Mutating a minibinder against an Enterococcus mannitol enzyme IIA

The surface this binder covers is a largely nonpolar helix face bordered by polar loops, on the mannitol-specific phosphotransferase enzyme IIA component of Enterococcus. The 67-residue minibinder lays its first two helices across that face, and the loop joining them meets the polar rim. Nothing here has been tested at the bench: the structures and all effects on binding are computed.

The target sequence: MFDFSDIFILLNQSFSDAQTAIEVVGQKLVQAGKIAPEYIPSMQARQQQLSVHIGNYIAIPHGENGSQQWIKEAGMAFVQVPDGVNFGSERHPKLATVLFFVYLTDQKLAGLQEIAFLGTDLTQVMALSDAKTPTEVLTILTETTF

The starting binder: SAYEVIFGVLDVMPTMDLSIESKKKIVMKMVELMKKNGIKDEKLLRKNLKDAGLSEKDVEYFLKELQ

Folding the sequences together gives this model.
Amino acid sequence: MFDFSDIFILLNQSFSDAQTAIEVVGQKLVQAGKIAPEYIPSMQARQQQLSVHIGNYIAIPHGENGSQQWIKEAGMAFVQVPDGVNFGSERHPKLATVLFFVYLTDQKLAGLQEIAFLGTDLTQVMALSDAKTPTEVLTILTETTF
Amino acid sequence: SAYEVIFGVLDVMPTMDLSIESKKKIVMKMVELMKKNGIKDEKLLRKNLKDAGLSEKDVEYFLKELQ
């Protein structure tokens, strides 16, 4: 069972585009000591190369290959964007209301497995996008784990 | 749909900053979810696993596990 007790949570965010979302959240993760500033442009480049949207209104921003040197404290961040942000392209939009920022190493890979499991249930994804408190988020994450 | 999420993860995984062994652990979980949800798209699974850099031996292993 994956332990979400140290997940970084941002509720009720609004962003004009995916690059802005990555910049704003990334700066908060830098301030929290989770990543170095250099991880931000790596995440932005990764999204530009191939969208990090995984369907069901979920995106999983993460860095390029070789960016693990910029991870200070491995983990994930949950970011709620109720109005959605486009992580696709202008021609093929893909709205995300739930963002899981991933700054993982081999030691903590179980978090991605749990995001995938939870994300296969659209009801749970919608519950995350509607949650009003960090406690509600943690309840959903811990009650839907396999 | 469960199909979209599962293949969404598999589609982005090849560029993630994880070891091949960690990627194989993620693949095993995705195969478990495919089985739980009655998903049997073996052709797309094979493509995603090859794109992730898994050996032919590992690809055949996971396709067999999907059975």
């Amino acid at each position: 069972m994956f332990d979400f007790s140290d997940i970084f949570i941002l509720l009720n965010q609004s962003f004009s585009d995916a690059q802005t979302a990555i910049e704003v959240v990334g700066q908060k993760l830098v301030q929290a000591g989770k990543i170095a500033p250099e991880y931000i442009p790596s995440m932005q480049a990764r999204q530009q190369q191939l969208s990090v949207h995984i369907g069901n209104y979920i995106a999983i921003p993460h860095g390029e290959n070789g960016s693990q040197q910029w991870i200070k404290e491995a983990g994930m961040a949950f970011v709620q964007v109720p109005d959605g942000v486009n992580f696709g392209s202008e021609r093929h939009p893909k709205l995300a209301t739930v963002l899981f920022f991933v700054y993982l190493t081999d030691q903590k890979l179980a978090g991605l497995q749990e995001i995938a499991f939870l994300g296969t249930d659209l009801t749970q994804v919608m519950a995350l996008s509607d949650a009003k408190t960090p406690t509600e988020v943690l309840t959903i994450l811990t009650e839907t784990t396999f | 749909s469960a199909y979209e999420v599962i293949f969404g993860v598999l589609d982005v995984m090849p560029t993630m900053d994880l070891s091949i062994e960690s990627k194989k652990k993620i693949v095993m979980k995705m195969v478990e979810l495919m089985k739980k949800n009655g998903i049997k798209d073996e052709k797309l699974l094979r493509k995603n696993l090859k794109d992730a850099g898994l050996s032919e031996k590992d690809v055949e292993y996971f396709l067999k596990e999907l059975q």

Each step mutates the working design, meaning the best binder so far, and is compared with it.

We begin with V5F. Binder V5, in the first helix, sits among target N56, A116, G119 and T120. On a quick pass, the mutation is predicted to hurt binding, so valine stays. The variant cannot be placed on the target reliably. Alanine and glycine let a neighbouring helix approach closely, and a phenyl ring is probably too large for the gap.

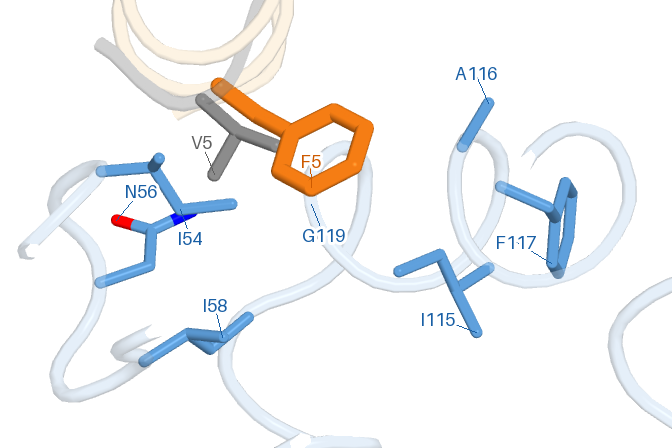
V5F beside target N56, A116 and G119, with the old side chain gray, the new one orange and target residues blue. In every panel, a dashed line is a polar contact in that particular model; the discussion ignores those that don't recur across predictions.

The next step pairs V9Y with V12Y. Further along the same helix, V9 rests on target A116 and V12 on target I60. If both were made, binding would probably be compromised, and we keep the valines. The binder's position becomes uncertain. Tyrosines may crowd these nonpolar contacts, though we cannot tell which is responsible.

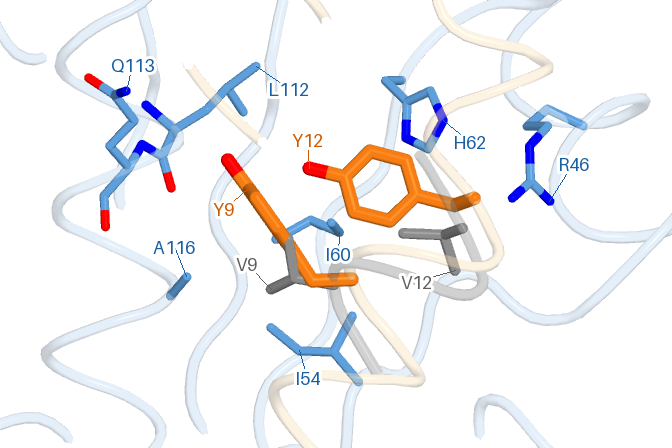
V9Y and V12Y with target I60, H62, L112 and A116.

M16F changes a binder loop residue that lies against target H62 and L112. Set against the working design, the variant is indistinguishable in predicted binding, and methionine remains. No dependable arrangement of the complex emerges, so the tie is weak evidence that a ring fits here.

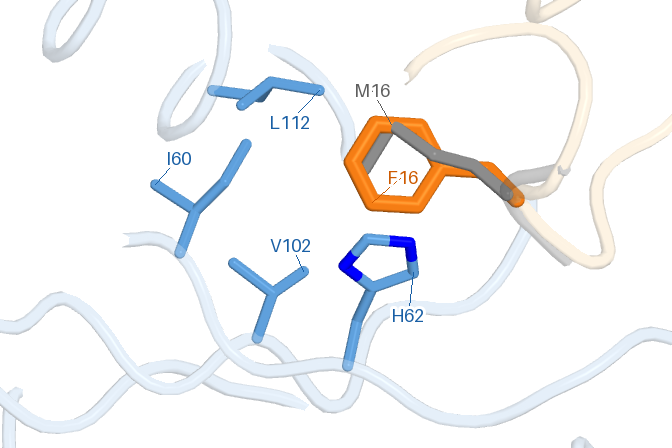
M16F among target I60, H62, V102 and L112.

S22M replaces a serine in the binder's second helix that hydrogen bonds to target D106. In the model this seems to hurt binding, and it is dropped. The docking is too uncertain to read contacts from. Methionine cannot make that bond, but its length, so close to the target loop, may be the real problem.

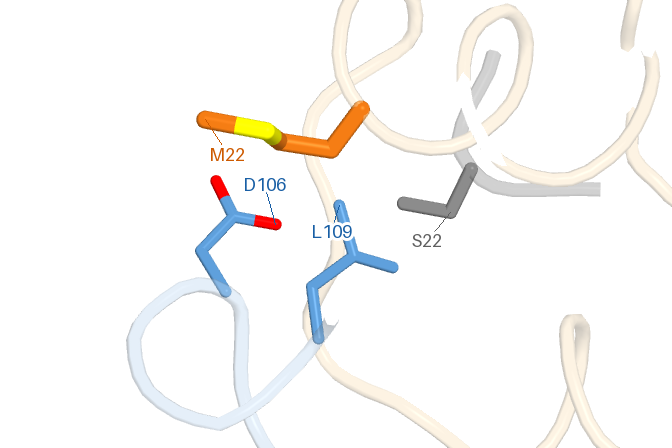
S22M next to target D106 and L109.

Nearby is S19Y. Binder S19, in the loop, hydrogen bonds to target D106 through both backbone and side chain. With tyrosine there, binding would probably suffer, so S19 stays. Again there is no trustworthy placement. Serine holds its hydroxyl near the backbone, letting both engage the same aspartate, a geometry tyrosine is unlikely to reproduce.

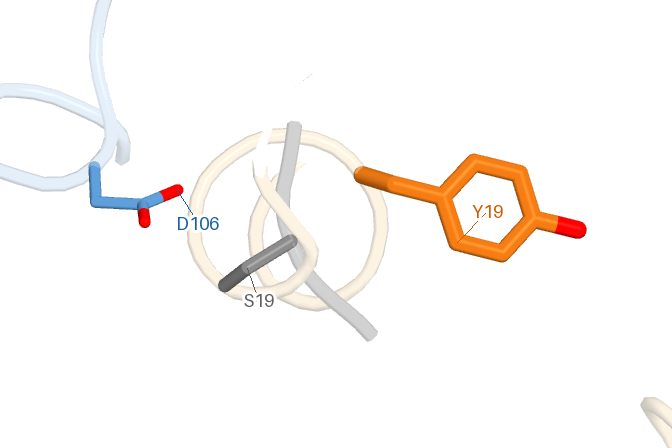
S19Y near target D106, with the variant laid onto the earlier design's pose.

Now T15D and I26V come together. Binder T15 ends the first helix, touching and hydrogen bonding to target R46, while I26 in the second helix contacts target L112. Compared with the working design, the pair is superior in predicted binding, and both are carried forward. D15 forms a salt bridge with target R46 and a hydrogen bond to target H62, and V26 still reaches L112. Binder V5 also gains a backbone-to-backbone hydrogen bond with target I54, and binder M16 meets target V102, while binder L18 leaves target T105. A carboxylate between arginine and histidine is the attractive explanation, although the pairing prevents us from crediting it alone.

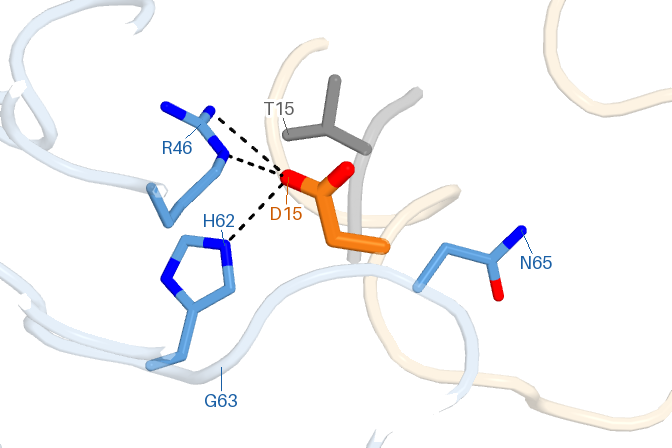
T15D with target R46, H62, G63 and N65.

E4D shortens a first-helix glutamate that lies against target G55. At first look it is binding-neutral in the model, and E4 is retained. The aspartate only grazes target I54 and G55, suggesting that this edge contact contributes little.

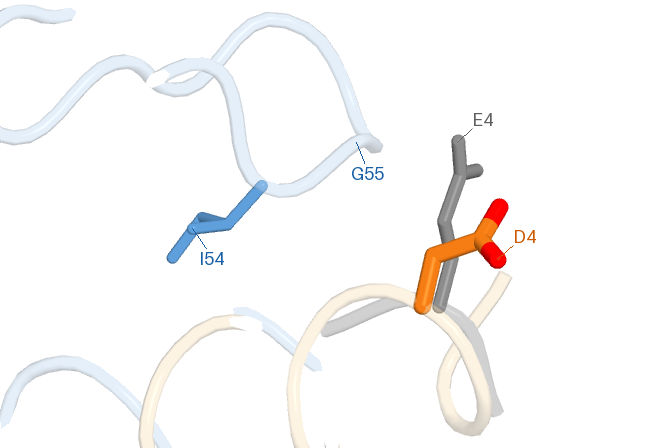
E4D beside target I54 and G55.

Then come V12W and D17Q. Binder V12 now contacts target I60 and H62, and D17 in the binder loop touches target Q68. Were these made, binding would be expected to weaken, and neither is kept. The complex is left poorly defined. Both aromatics tried at position 12 thus belong to unfavorable pairs, which suggests limited room, but the lost charge at 17 could also matter.

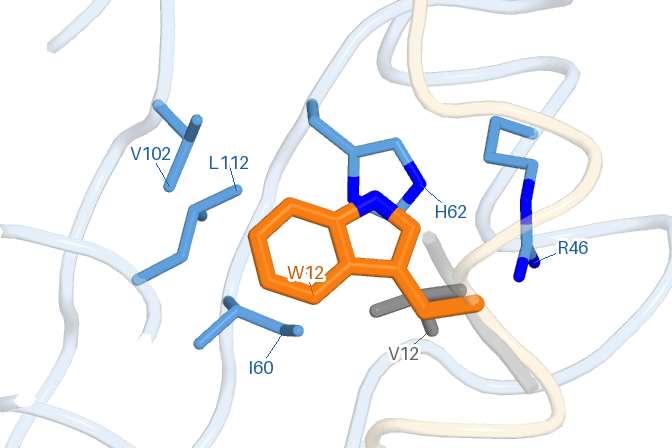
V12W among target R46, I60, H62, V102 and L112.

P14A removes a proline near the end of the binder's first helix that only brushes target N65. Its computed binding is far superior to that of the working design, and A14 is adopted. Alanine makes no more contact than proline did, so the changes lie elsewhere. Binder E4 gains a salt bridge to target K94, M16 reaches target L104, and D17 reaches target G66. Meanwhile binder M16 loses target H62 and V26 loses target L112. The contacts do not readily explain so large a gain. Perhaps restoring an amide hydrogen and releasing proline's constraint lets the helix end and loop settle better.

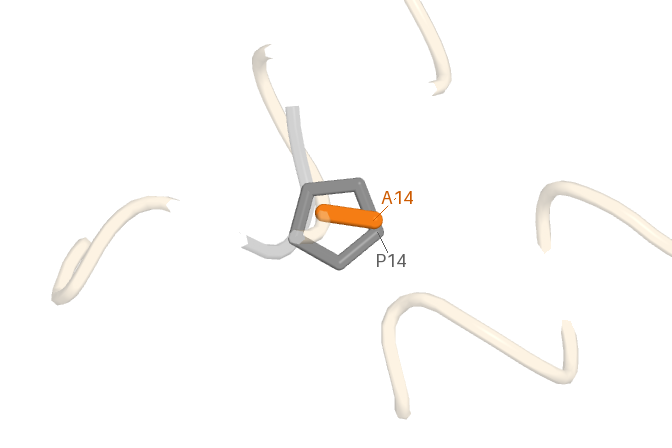
P14A, with no target residue close enough to be drawn.

K25F and N37L both fall in the binder's second helix. K25 makes a backbone hydrogen bond to target Q113, and N37 is just within reach of target T120. The pair seems binding-neutral in the prediction and is not taken up. F25 lies on target L109 and A110, L37 settles against target T120, and binder M30 picks up target Q113, while binder L18 loses target D106. Added nonpolar contact on this flank apparently brings no net benefit.

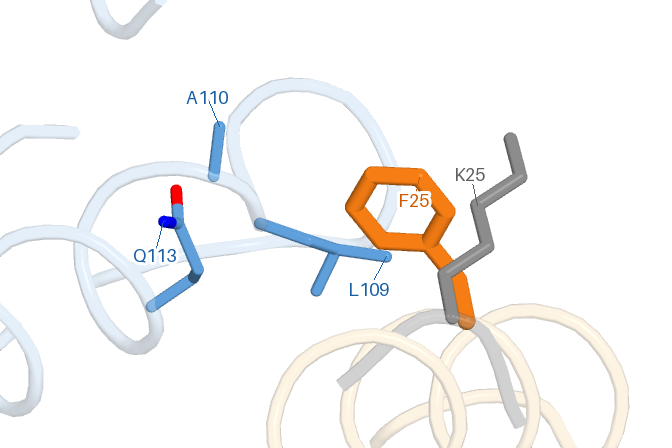
K25F with target L109, A110 and Q113.

L18T alters a binder loop leucine that rests on target T105 and D106. If it were made, binding would probably be greatly improved, and T18 joins the working design. Threonine keeps both partners and adds target L109. Binder D15 gains a backbone hydrogen bond to target N65, and M16 trades target L104 for H62 and L109, though binder K25 loses its bond to target Q113. A smaller, partly polar side chain likely suits this polar rim and lets the whole loop seat more closely.

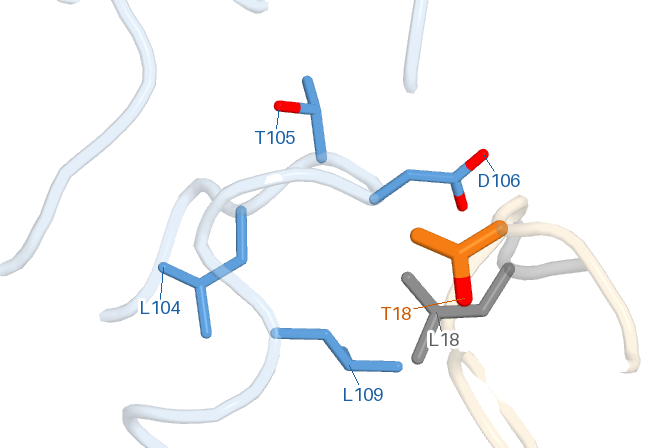
L18T beside target L104, T105, D106 and L109.

D15I and D17S remove both of the binder's aspartates in this region. D15 holds target R46, H62 and N65. D17 by now hydrogen bonds to target N65 and to the backbone of G66, S67 and Q68. Against the working design, predicted binding is far inferior, so the aspartates stay. The binder shifts: I15 only skims the target, without the salt bridge, and S17 bonds to the backbone of target T105 instead. Binder M16 loses target H62, S22 its bond to D106, and K29 its contact with F146. The carboxylates probably fix the loop's position, though their shares cannot be separated.

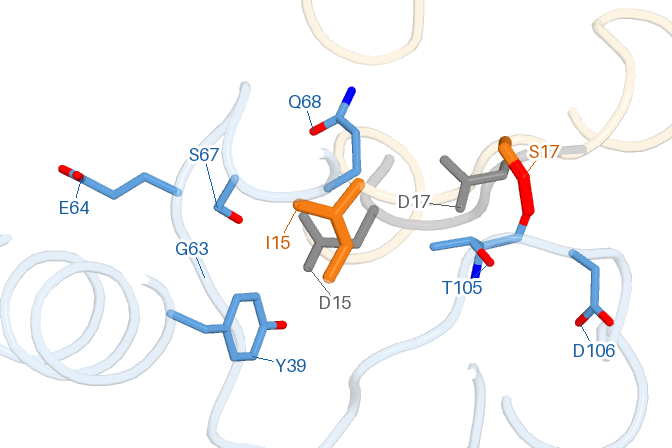
D15I and D17S near target G63, E64, S67, Q68 and T105, with the old binder laid onto the new pose.

V5Y returns to the binder valine lodged among target I54, N56, A116, G119 and T120, its backbone bonded to I54. A quick pass predicts that it hurts binding badly, and it is discarded. As with phenylalanine, no reliable complex results, which strengthens the inference that a ring will not fit.

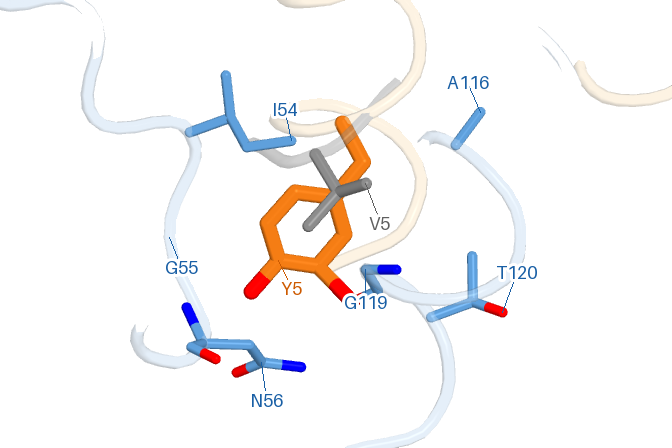
V5Y among target I54, N56, A116, G119 and T120.

Next, D17H is paired with M30H. Binder D17 engages the target loop from N65 to Q68, and M30 in the second helix lies on target Q113 and A116. With both histidines, binding would probably be severely compromised, so the working design stands. Where the binder sits is now unclear. Histidine is a poor substitute for a carboxylate along a loop backbone and is more polar than methionine, so either change could be to blame.

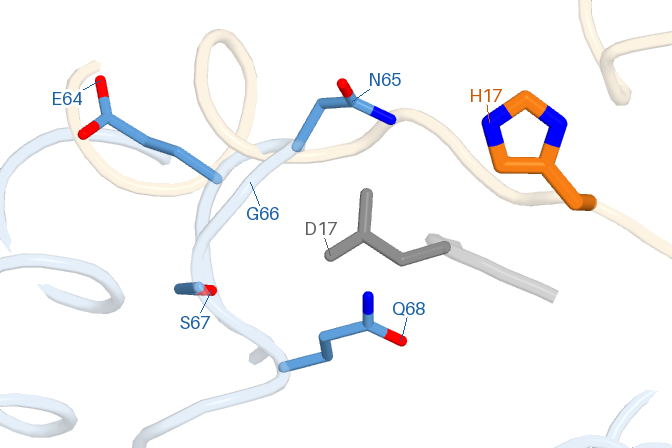
D17H by target N65, G66, S67 and Q68, with the variant laid onto the earlier design's pose.

I6K puts a charge where the binder's first helix contacts target T120. The variant comes out far inferior in computed binding, and isoleucine is kept. It cannot be docked with any assurance. Presumably a flexible, charged lysine cannot replace the compact nonpolar surface beside V5.

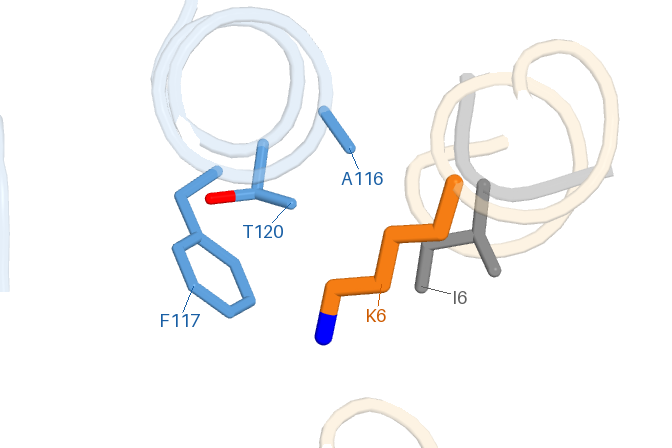
I6K near target A116, F117 and T120.

V5S comes with K29V. Binder V5 occupies its niche between target I54 and the helix face, and K29 in the second helix touches target Q113 and F146. The model suggests that the pair hurts binding greatly, and we keep neither. S5 retains the backbone bond to target I54 and adds a hydrogen bond to the backbone of G119, but otherwise touches only G119. V29 keeps both partners. Binder I6 loses target T120, and D17 loses contact with target N65 and G66. Serine probably underfills the space that the aromatics overfill, though K29V may contribute.

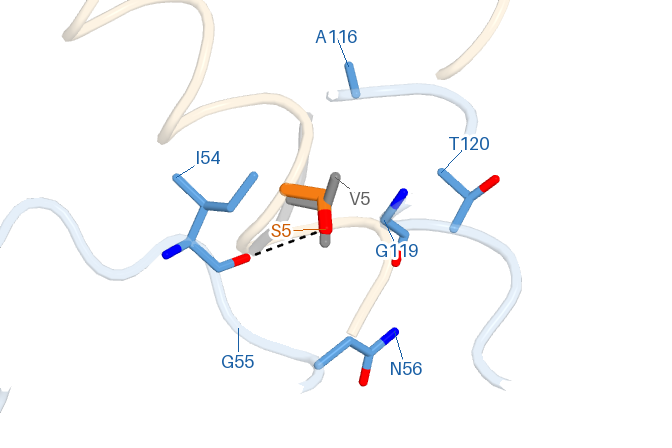
V5S among target I54, N56, A116, G119 and T120.

M13L is combined with S22A. Binder M13, in the first helix, contacts target L112, while S22 hydrogen bonds to target D106 and touches D106 and L109. If these were made, binding would probably be improved, and both are adopted. L13 spans target L109 and L112, and A22 stays against D106 without the hydrogen bond. Binder A14 gains a backbone bond to target N65 as D17 loses its own. Binder M16 also reaches target L112, and E32 reaches target F146. Leucine may fill the nonpolar patch better, but neither mutation is isolated. The serine hydroxyl looks dispensable, pointing to bulk as the earlier problem with methionine at 22.

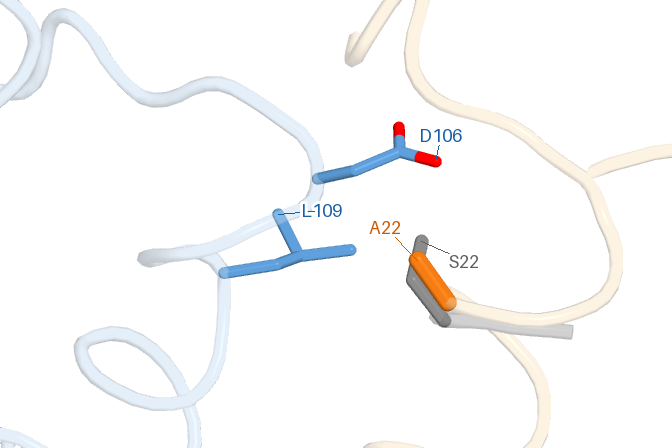
S22A beside target D106 and L109.

That design is the best of the run. It carries M13L, P14A, T15D, L18T, S22A and I26V, has a confidently modelled interface, and is predicted to bind far better than the starting binder.

The final binder: SAYEVIFGVLDVLADMDTSIEAKKKVVMKMVELMKKNGIKDEKLLRKNLKDAGLSEKDVEYFLKELQ

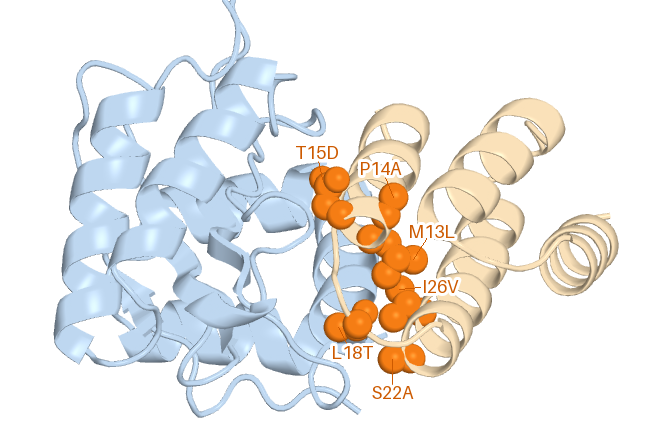
The final complex, with the target pale blue, the binder pale orange and side chains that differ from the start as orange spheres.

For this target, the predictions favor modest aliphatic side chains along the helix face from L109 to T120 and the adjoining I54 and I60. Binder V5, I6, V9, V12 and L13 supply them, supported by M16, V26, M30 and L33. Position 5 appears to need something of valine's size, and position 6 a nonpolar residue. Avoid aromatics at 5 and lysine at 6, and be wary of aromatics at 9 and 12, which were tried only in pairs.

At the polar rim, the predictions favor binder D15 facing target R46 and H62, and binder D17 following the target backbone from G66 to Q68, although neither was varied alone. Around target D106 they favor small binder residues: threonine at 18, serine at 19, and alanine or serine at 22, with bulky replacements best avoided. The clearest single gains in predicted binding come from alanine in place of proline at 14 and threonine in place of leucine at 18, which suggests that letting the binder loop settle against the rim matters more than adding large side chains.